User: The target is an Activator of Hsp90 ATPase homologue 1/2-like C-terminal domain-containing protein: MGDQQIPDVRKSVVVAASPERCFETFTERMADWWPPSHVLLRTPRVGLAMDPKVDGRYYEWDAEGNEIDWGKVLEWDPPRRLRLTWRIDGRWQSIPDDERASEIEVVFTPLEDGSTRVELAHVRLDKHGADGRRIFQALDGPSPGETLELFARAVR

The starting minibinder is: SVEEIIEEFLEDLLEIYKESGNAKEFAKKASILKWRYMEEIEEEGFSDEEEFYLYQQMPYLIQRFYEAMKAEEQ

Predicted complex (target, then binder):
């Protein structure tokens, strides 16, 4: 019998670009498309980045050099796959505790016509404890700030 | 009340939208507005359910205005 645990959030998009281009856009060019409504800093964000290595940072900063980490890189396998922790709770606070972080998995699959299927899964939402189901419901619904749609529009 | 906070936030966002010359300027001002409201919400003693709802609605509303302004720039 299956658990009644919190399900994963799964989204996908097909993008008319190579996996290499998609991976680059998702990671190196993240600042070009990440929703500006999604800022954890108390001051205006001037940059954000994903360090291209296992244990790399996934974070934002302001003009004064204050930084907030969203998580870290768990897997880095360009151009096919990456995996990150997500340690932001439903109150937009960074959680400095890996045991309370969910994970984001992104897989880039080449299609025969030269396009790429990009699949994003937000997994281990149980790690957020009592907030997990509410976070699932917020992420699983449609949203104008949905990152995968913004990403897809930013490719090329 | 939750409804009053949302209504006030929307009114303030609309003013920022009218005052901003582009989507980037709007996003900066809206982010500051959001944090001001989040601090007030924390101090007001709303229930956890109410706070969670408010914390999710504010970025959603900001993004809707931002996308509208971006569309006008195209």

How does it sit?

Reply: The helical binder has no reliably predicted position on the target. All structures and binding effects here are computed, not measured.

User: Might the binder mutant Lys34Val/Phe52Leu be expected to bind more poorly?

Reply: Yes, poorer binding is expected. Neither version docks convincingly, so contacts cannot explain why.

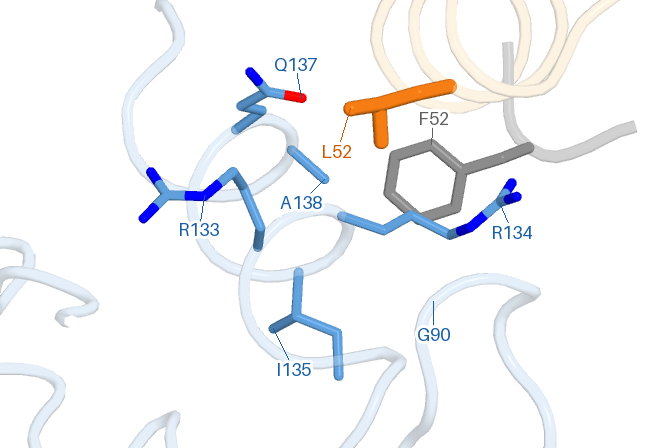
Phe52Leu near target Arg134 and Ile135, with the old side chain gray, the new orange and target residues blue. These views use one predicted model apiece and draw its polar contacts as dashes; the description keeps to bonds found in a majority of the models.

User: Tell me whether Glu39Phe/Glu49Val gains or loses affinity.

Reply: It is predicted to lose affinity. Acids on helices 2 and 3 turn hydrophobic, but the placement remains too uncertain to interpret.

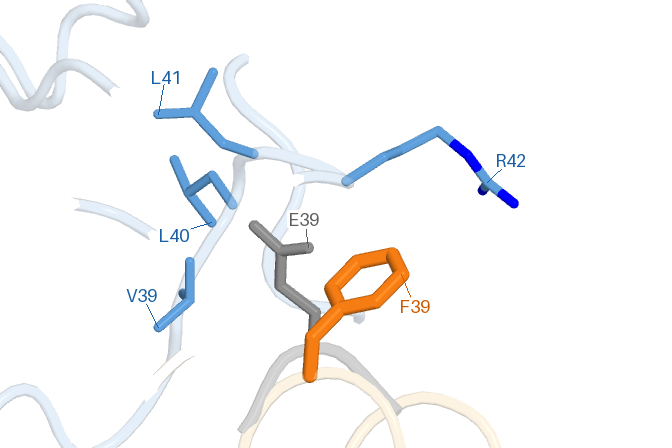
Glu39Phe near target Leu41 and Arg42, with the old binder superposed on the new pose.

User: How would Lys34Arg/Glu39Asp change the interaction?

Reply: It should strengthen it, and this becomes the working design. A defined pose emerges: Arg34 hydrogen-bonds to the backbone of target Val39, and Asp39 forms a salt bridge with target Arg42. Both charges are conserved, suggesting that side-chain geometry matters.

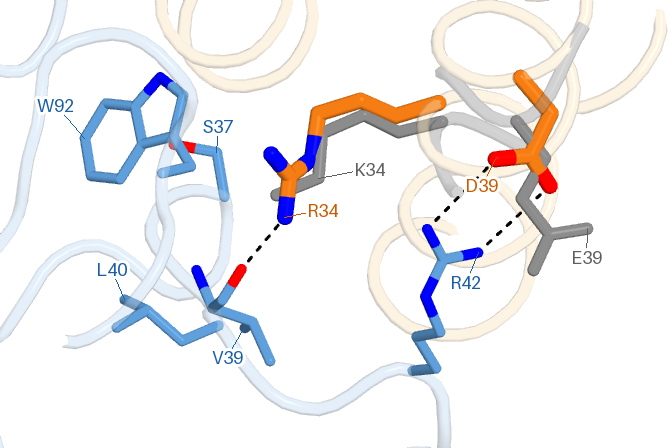
Lys34Arg/Glu39Asp with target Val39 and Arg42.

User: Will Glu49Asp/Pro59Ile let the binder engage more strongly?

Reply: Yes, according to the prediction, and both carry forward. Asp49 keeps the salt bridge to target Arg134. Pro59 touched target Trp92 and hydrogen-bonded through its backbone to Ser37; Ile59 nestles against both, plus His38. Removing proline may also steady helix 3. Target Arg91 trades binder Asp48 and Glu51 for Glu42.

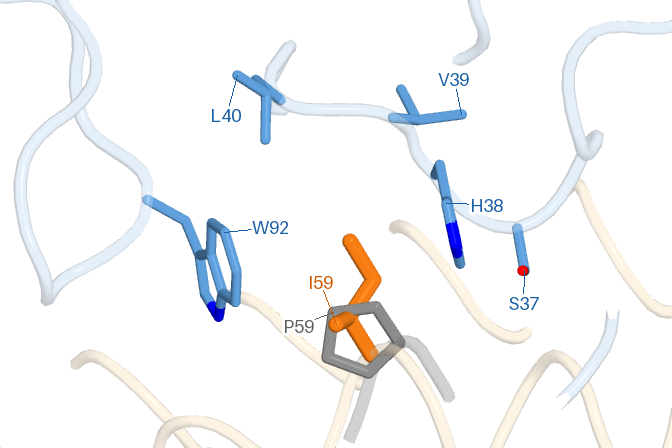
Pro59Ile with target Ser37, His38 and Trp92.

User: Might Ser31Arg/Glu42Gln bind more poorly?

Reply: Yes, far poorer binding is expected, with no dependable pose. Ser31 only grazed target Pro36 and Val39, so arginine may crowd that loop, while neutral Gln42 cannot keep the salt bridge to target Arg91.

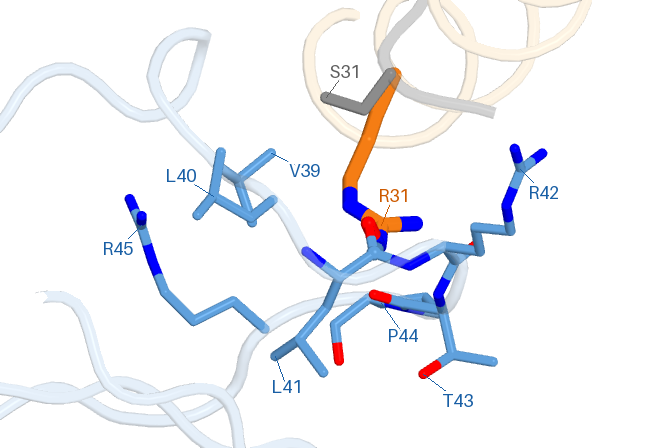
Ser31Arg beside target Val39 through Arg45.

User: Does Ser31Gly/Tyr66Trp gain or lose affinity?

Reply: It loses a great deal in the prediction. Trp66 adds target Leu150 to tyrosine's Pro36 contact, but Gly31 loses touch, and binder Gln63 drops its bond to target Ser37's backbone. Glycine may also loosen helix 2.

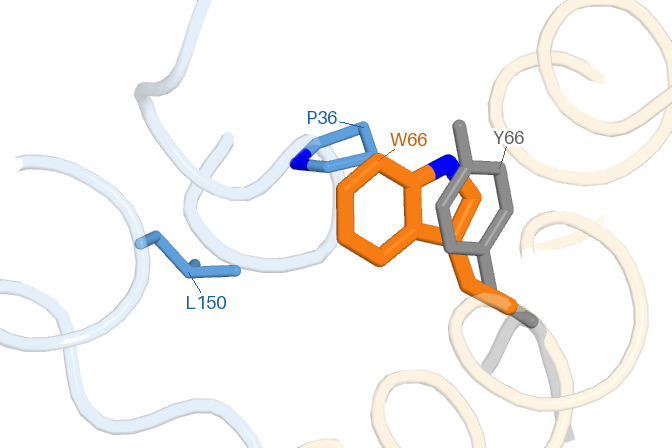
Tyr66Trp with target Pro36 and Leu150.

User: How would Ser31Gly/Gln63Lys change the interaction?

Reply: It should weaken it greatly, leaving the placement uncertain. Gln63 hydrogen-bonded to both the backbone and side chain of target Ser37. Lysine cannot mimic an amide that donates and accepts, though Gly31 may share the blame.

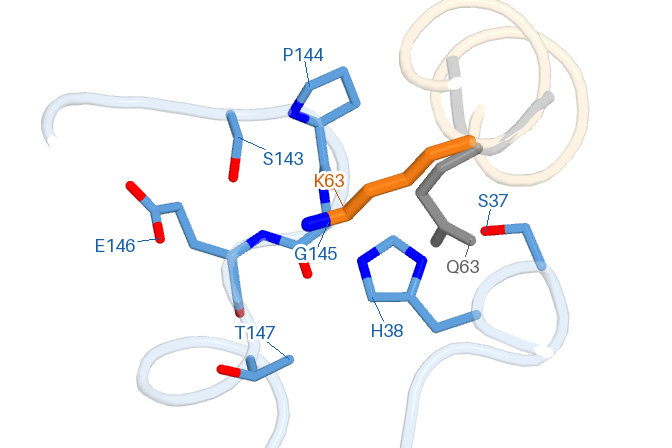
Gln63Lys near target Ser37 and Pro144, superposed on the earlier pose.

User: Will Ser31Trp/Tyr66Trp engage more strongly?

Reply: No, much less strongly in the prediction, with no settled pose. Both original residues lay by target Pro36, where two bulky indoles may not fit.

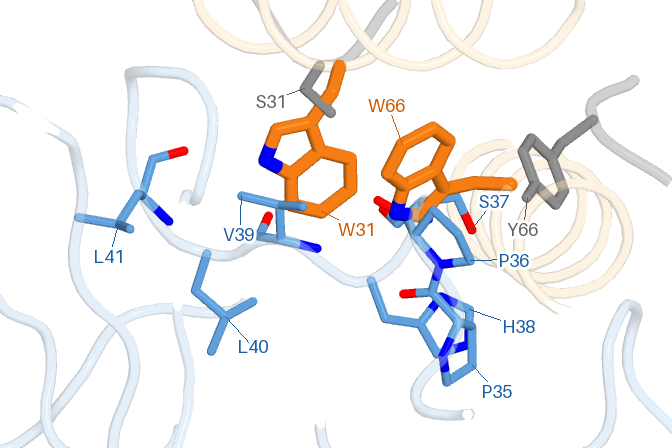
Ser31Trp/Tyr66Trp beside target Pro35 through Leu41, superposed on the earlier pose.

User: Might Ala27Gln/Ser31Val bind more poorly?

Reply: No, it should bind better, and it becomes the working design. Both positions previously just brushed the target. Gln27 now hydrogen-bonds to target Pro36's backbone and touches Ser37, while Val31 rests against target Val39, a plausible hydrophobic match.

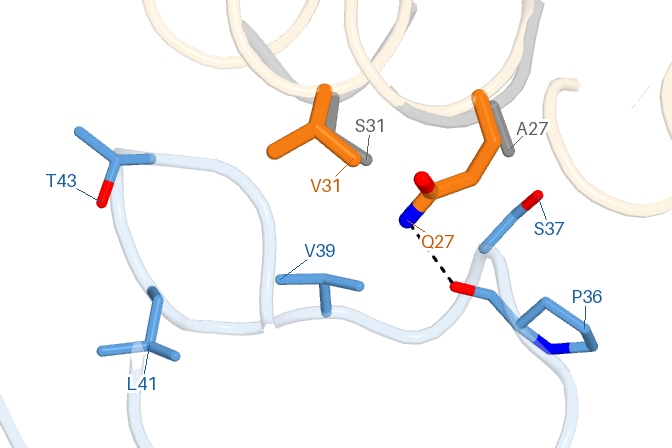
Ala27Gln/Ser31Val with target Pro36, Ser37 and Val39.

User: Tell me whether Lys28Thr/Phe46Glu gains or loses affinity.

Reply: A large loss is predicted. Thr28 keeps lysine's contact with target Pro44, and loop residue 46 loses only a faint touch on target Arg91. Yet the pose shifts, perhaps because Phe46 supported the binder's own fold.

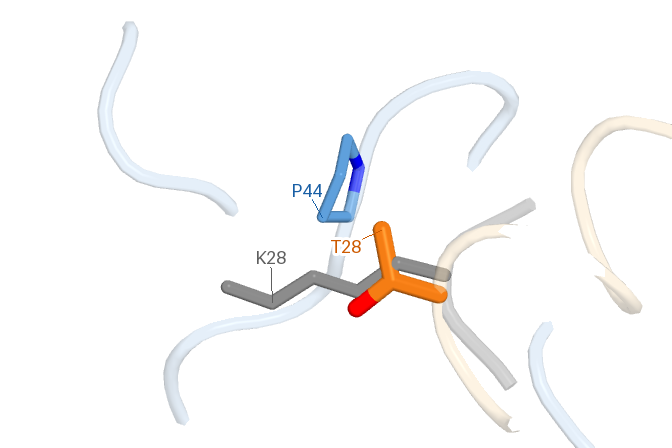
Lys28Thr with target Pro44.

User: How would Tyr60Arg/Arg64Glu change the interaction?

Reply: It should weaken it sharply. Tyr60 lay among target His38, Trp92, Ala138 and Ser143, hydrogen-bonding to Ala138's backbone, while Arg64 paired with target Glu146. Neither replacement holds a contact, probably because the site favors a ring and the acids repel.

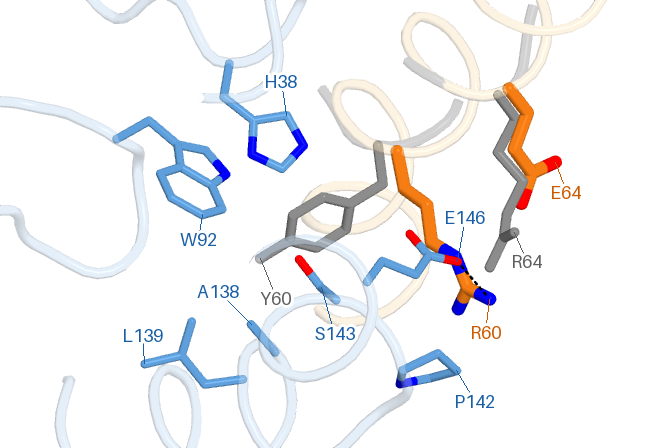
Tyr60Arg/Arg64Glu with target His38, Trp92, Ala138 and Glu146.

User: Will Gln56Phe/Arg64Trp engage more strongly?

Reply: No, predicted binding is about the same, so neither is kept. Phe56 trades hydrogen bonds to the backbones of target Gly90 and Arg134 for added packing against Ile135 and Leu139. Trp64 swaps the target Glu146 salt bridge for contact with Pro144. Gains and losses may cancel.

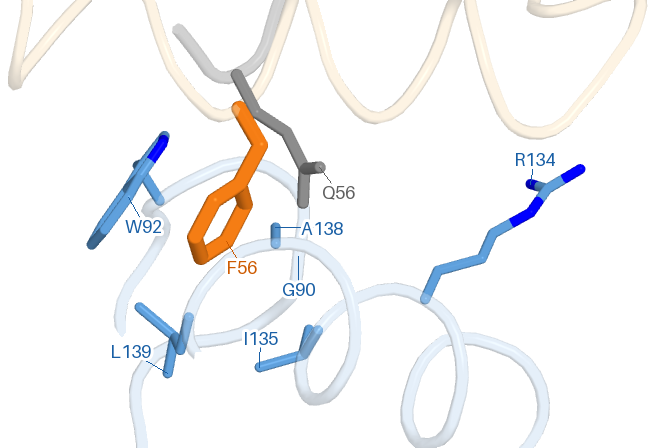
Gln56Phe with target Gly90, Trp92, Ile135 and Leu139.

User: Might Lys28Ala/Ile32Tyr bind more poorly?

Reply: No, better binding is expected, and both join the working design. Each position still meets target Pro44, but Tyr32 also reaches Thr43, and binder Val31 gains target Arg42 and Thr43. A small residue beside a broad ring may seat helix 2 more snugly.

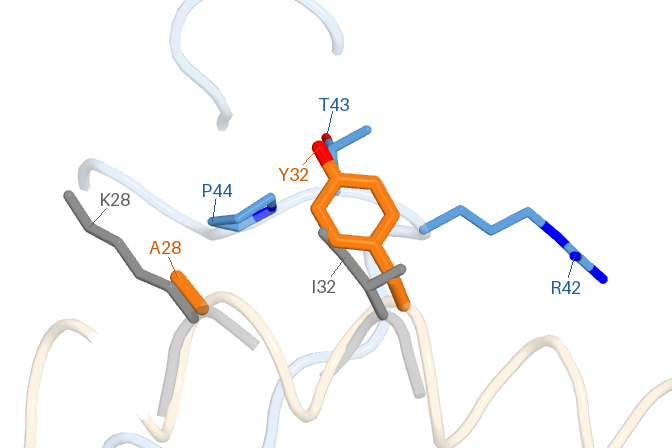
Lys28Ala/Ile32Tyr with target Arg42, Thr43 and Pro44.

User: Does Met38Val/Gln56Thr gain or lose affinity?

Reply: It is predicted to lose heavily. Val38 gives up methionine's light contact with target Arg91 and Trp92. The shorter Thr56 hydrogen-bonds to target Trp92 but misses the Gly90 and Arg134 backbones, and binder Tyr60 loses target His38.

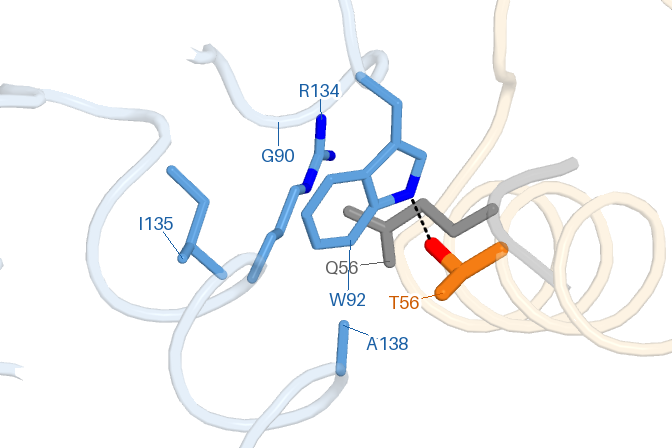
Gln56Thr with target Gly90, Trp92 and Ala138.

User: How would Glu40Lys/Gln56Thr change the interaction?

Reply: It should weaken it. Position 40 makes no lasting target contact either way, and Thr56 is left with only a hydrogen bond to target Trp92. The added positive charge may be unwelcome near this arginine-rich surface.

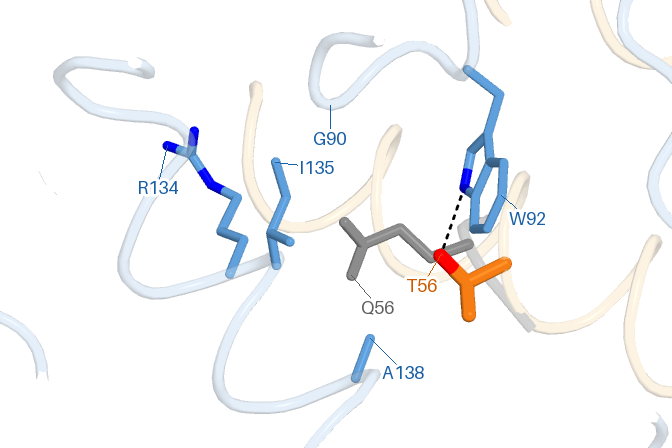
Gln56Thr with target Trp92, Arg134 and Ala138.

User: Will Val31Tyr/Trp35Glu engage more strongly?

Reply: No, far less strongly in the prediction, and the pose becomes unreliable. Trp35 lay across target Leu40, Leu41, Arg42 and Gln93, hydrogen-bonding to Leu41's backbone. Glutamate cannot supply that surface, and tyrosine may overfill Val31's place.

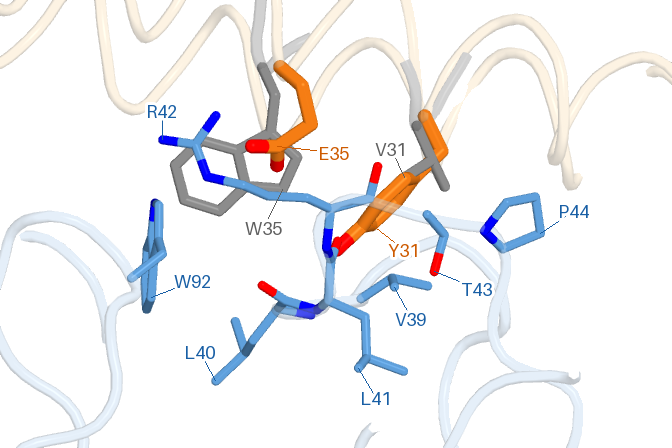
Val31Tyr/Trp35Glu beside target Val39 through Pro44, superposed on the earlier pose.

User: Might Gly21Ala/Gln56Thr bind more poorly?

Reply: No, binding should be similar, and the working design stays. Loop position 21 remains off the interface. Thr56 again misses glutamine's two bonds but keeps the backbone hydrogen bond to target Trp92 and packing with Trp92 and Ala138. Threonine thus seems tolerable, so its partner mutations may have driven the earlier losses.

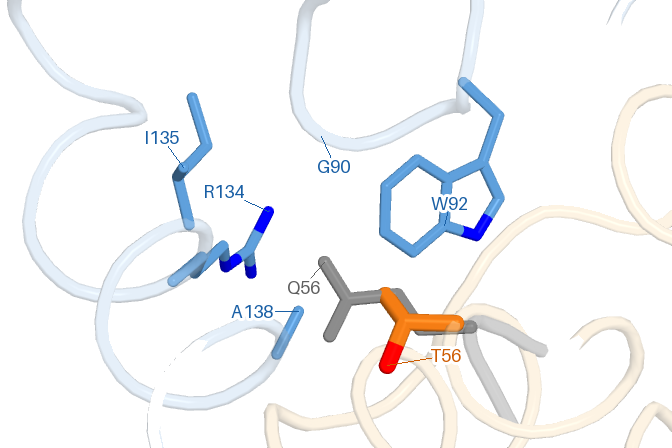
Gln56Thr with target Trp92, Ile135 and Ala138.

User: Tell me whether Ala30Ser/Arg64Lys gains or loses affinity.

Reply: It is expected to lose affinity. Position 30 stays clear of the target, and Lys64 touches target Pro144, as Arg64 does in the working design. These contacts don't explain the loss, although binder Trp35 separates from target Gln93.

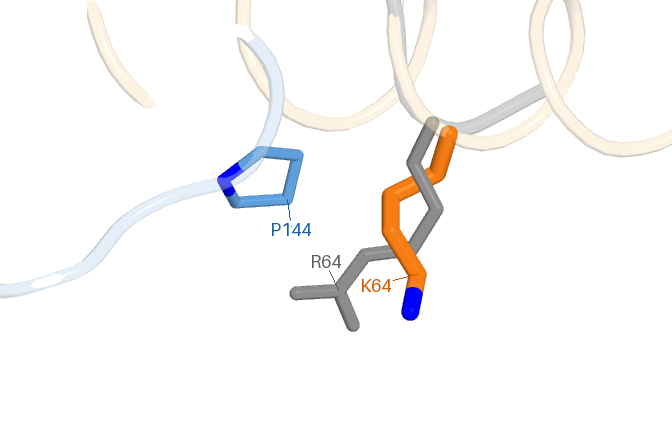
Arg64Lys with target Pro144.

User: How would Ala28Arg/Met38Asn change the interaction?

Reply: It should weaken it severely, with no trustworthy pose. Arginine may crowd target Pro44 where Ala28 fitted, and polar asparagine may poorly replace methionine beside target Trp92.

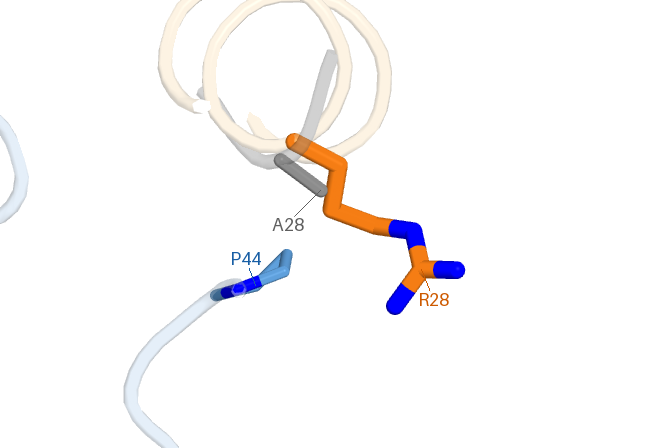
Ala28Arg with target Pro44.

User: Which design is best overall?

Reply: The one carrying Ala27Gln/Lys28Ala/Ser31Val/Ile32Tyr/Lys34Arg/Glu39Asp/Glu49Asp/Pro59Ile, predicted to bind far better than the start, with a well-defined interface: SVEEIIEEFLEDLLEIYKESGNAKEFQAKAVYLRWRYMDEIEEEGFSDDEEFYLYQQMIYLIQRFYEAMKAEEQ

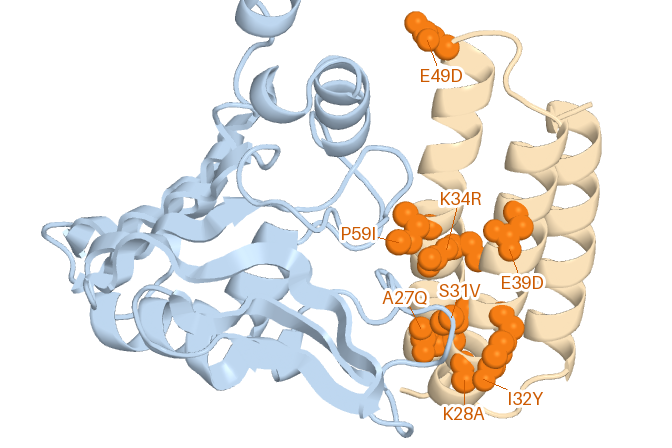
The final complex, target pale blue and binder pale orange, with side chains that differ from the start as orange spheres.

User: What does this target want from a binder?

Reply: The predictions favor helix 2 lying along the target loop from Pro36 to Pro44. Binder Gln27, Arg34 and Trp35 hydrogen-bond to its exposed backbone, while small Ala28, compact Val31 and aromatic Tyr32 and Trp35 cover its side chains.

On helix 3, they favor hydrophobic Ile59 and aromatic Tyr60 against target His38 and Trp92, and Gln63's amide at target Ser37. Position 56 seems more forgiving. Acids at binder positions 39, 42 and 49 suit target Arg42, Arg91 and Arg134, respectively.

Because mutations came in pairs, individual effects remain inferences. Still, the predictions argue against glycine or bulky residues at 31, charges replacing Trp35, Phe46, Tyr60 or Gln63, shortening Met38, and removing those acids.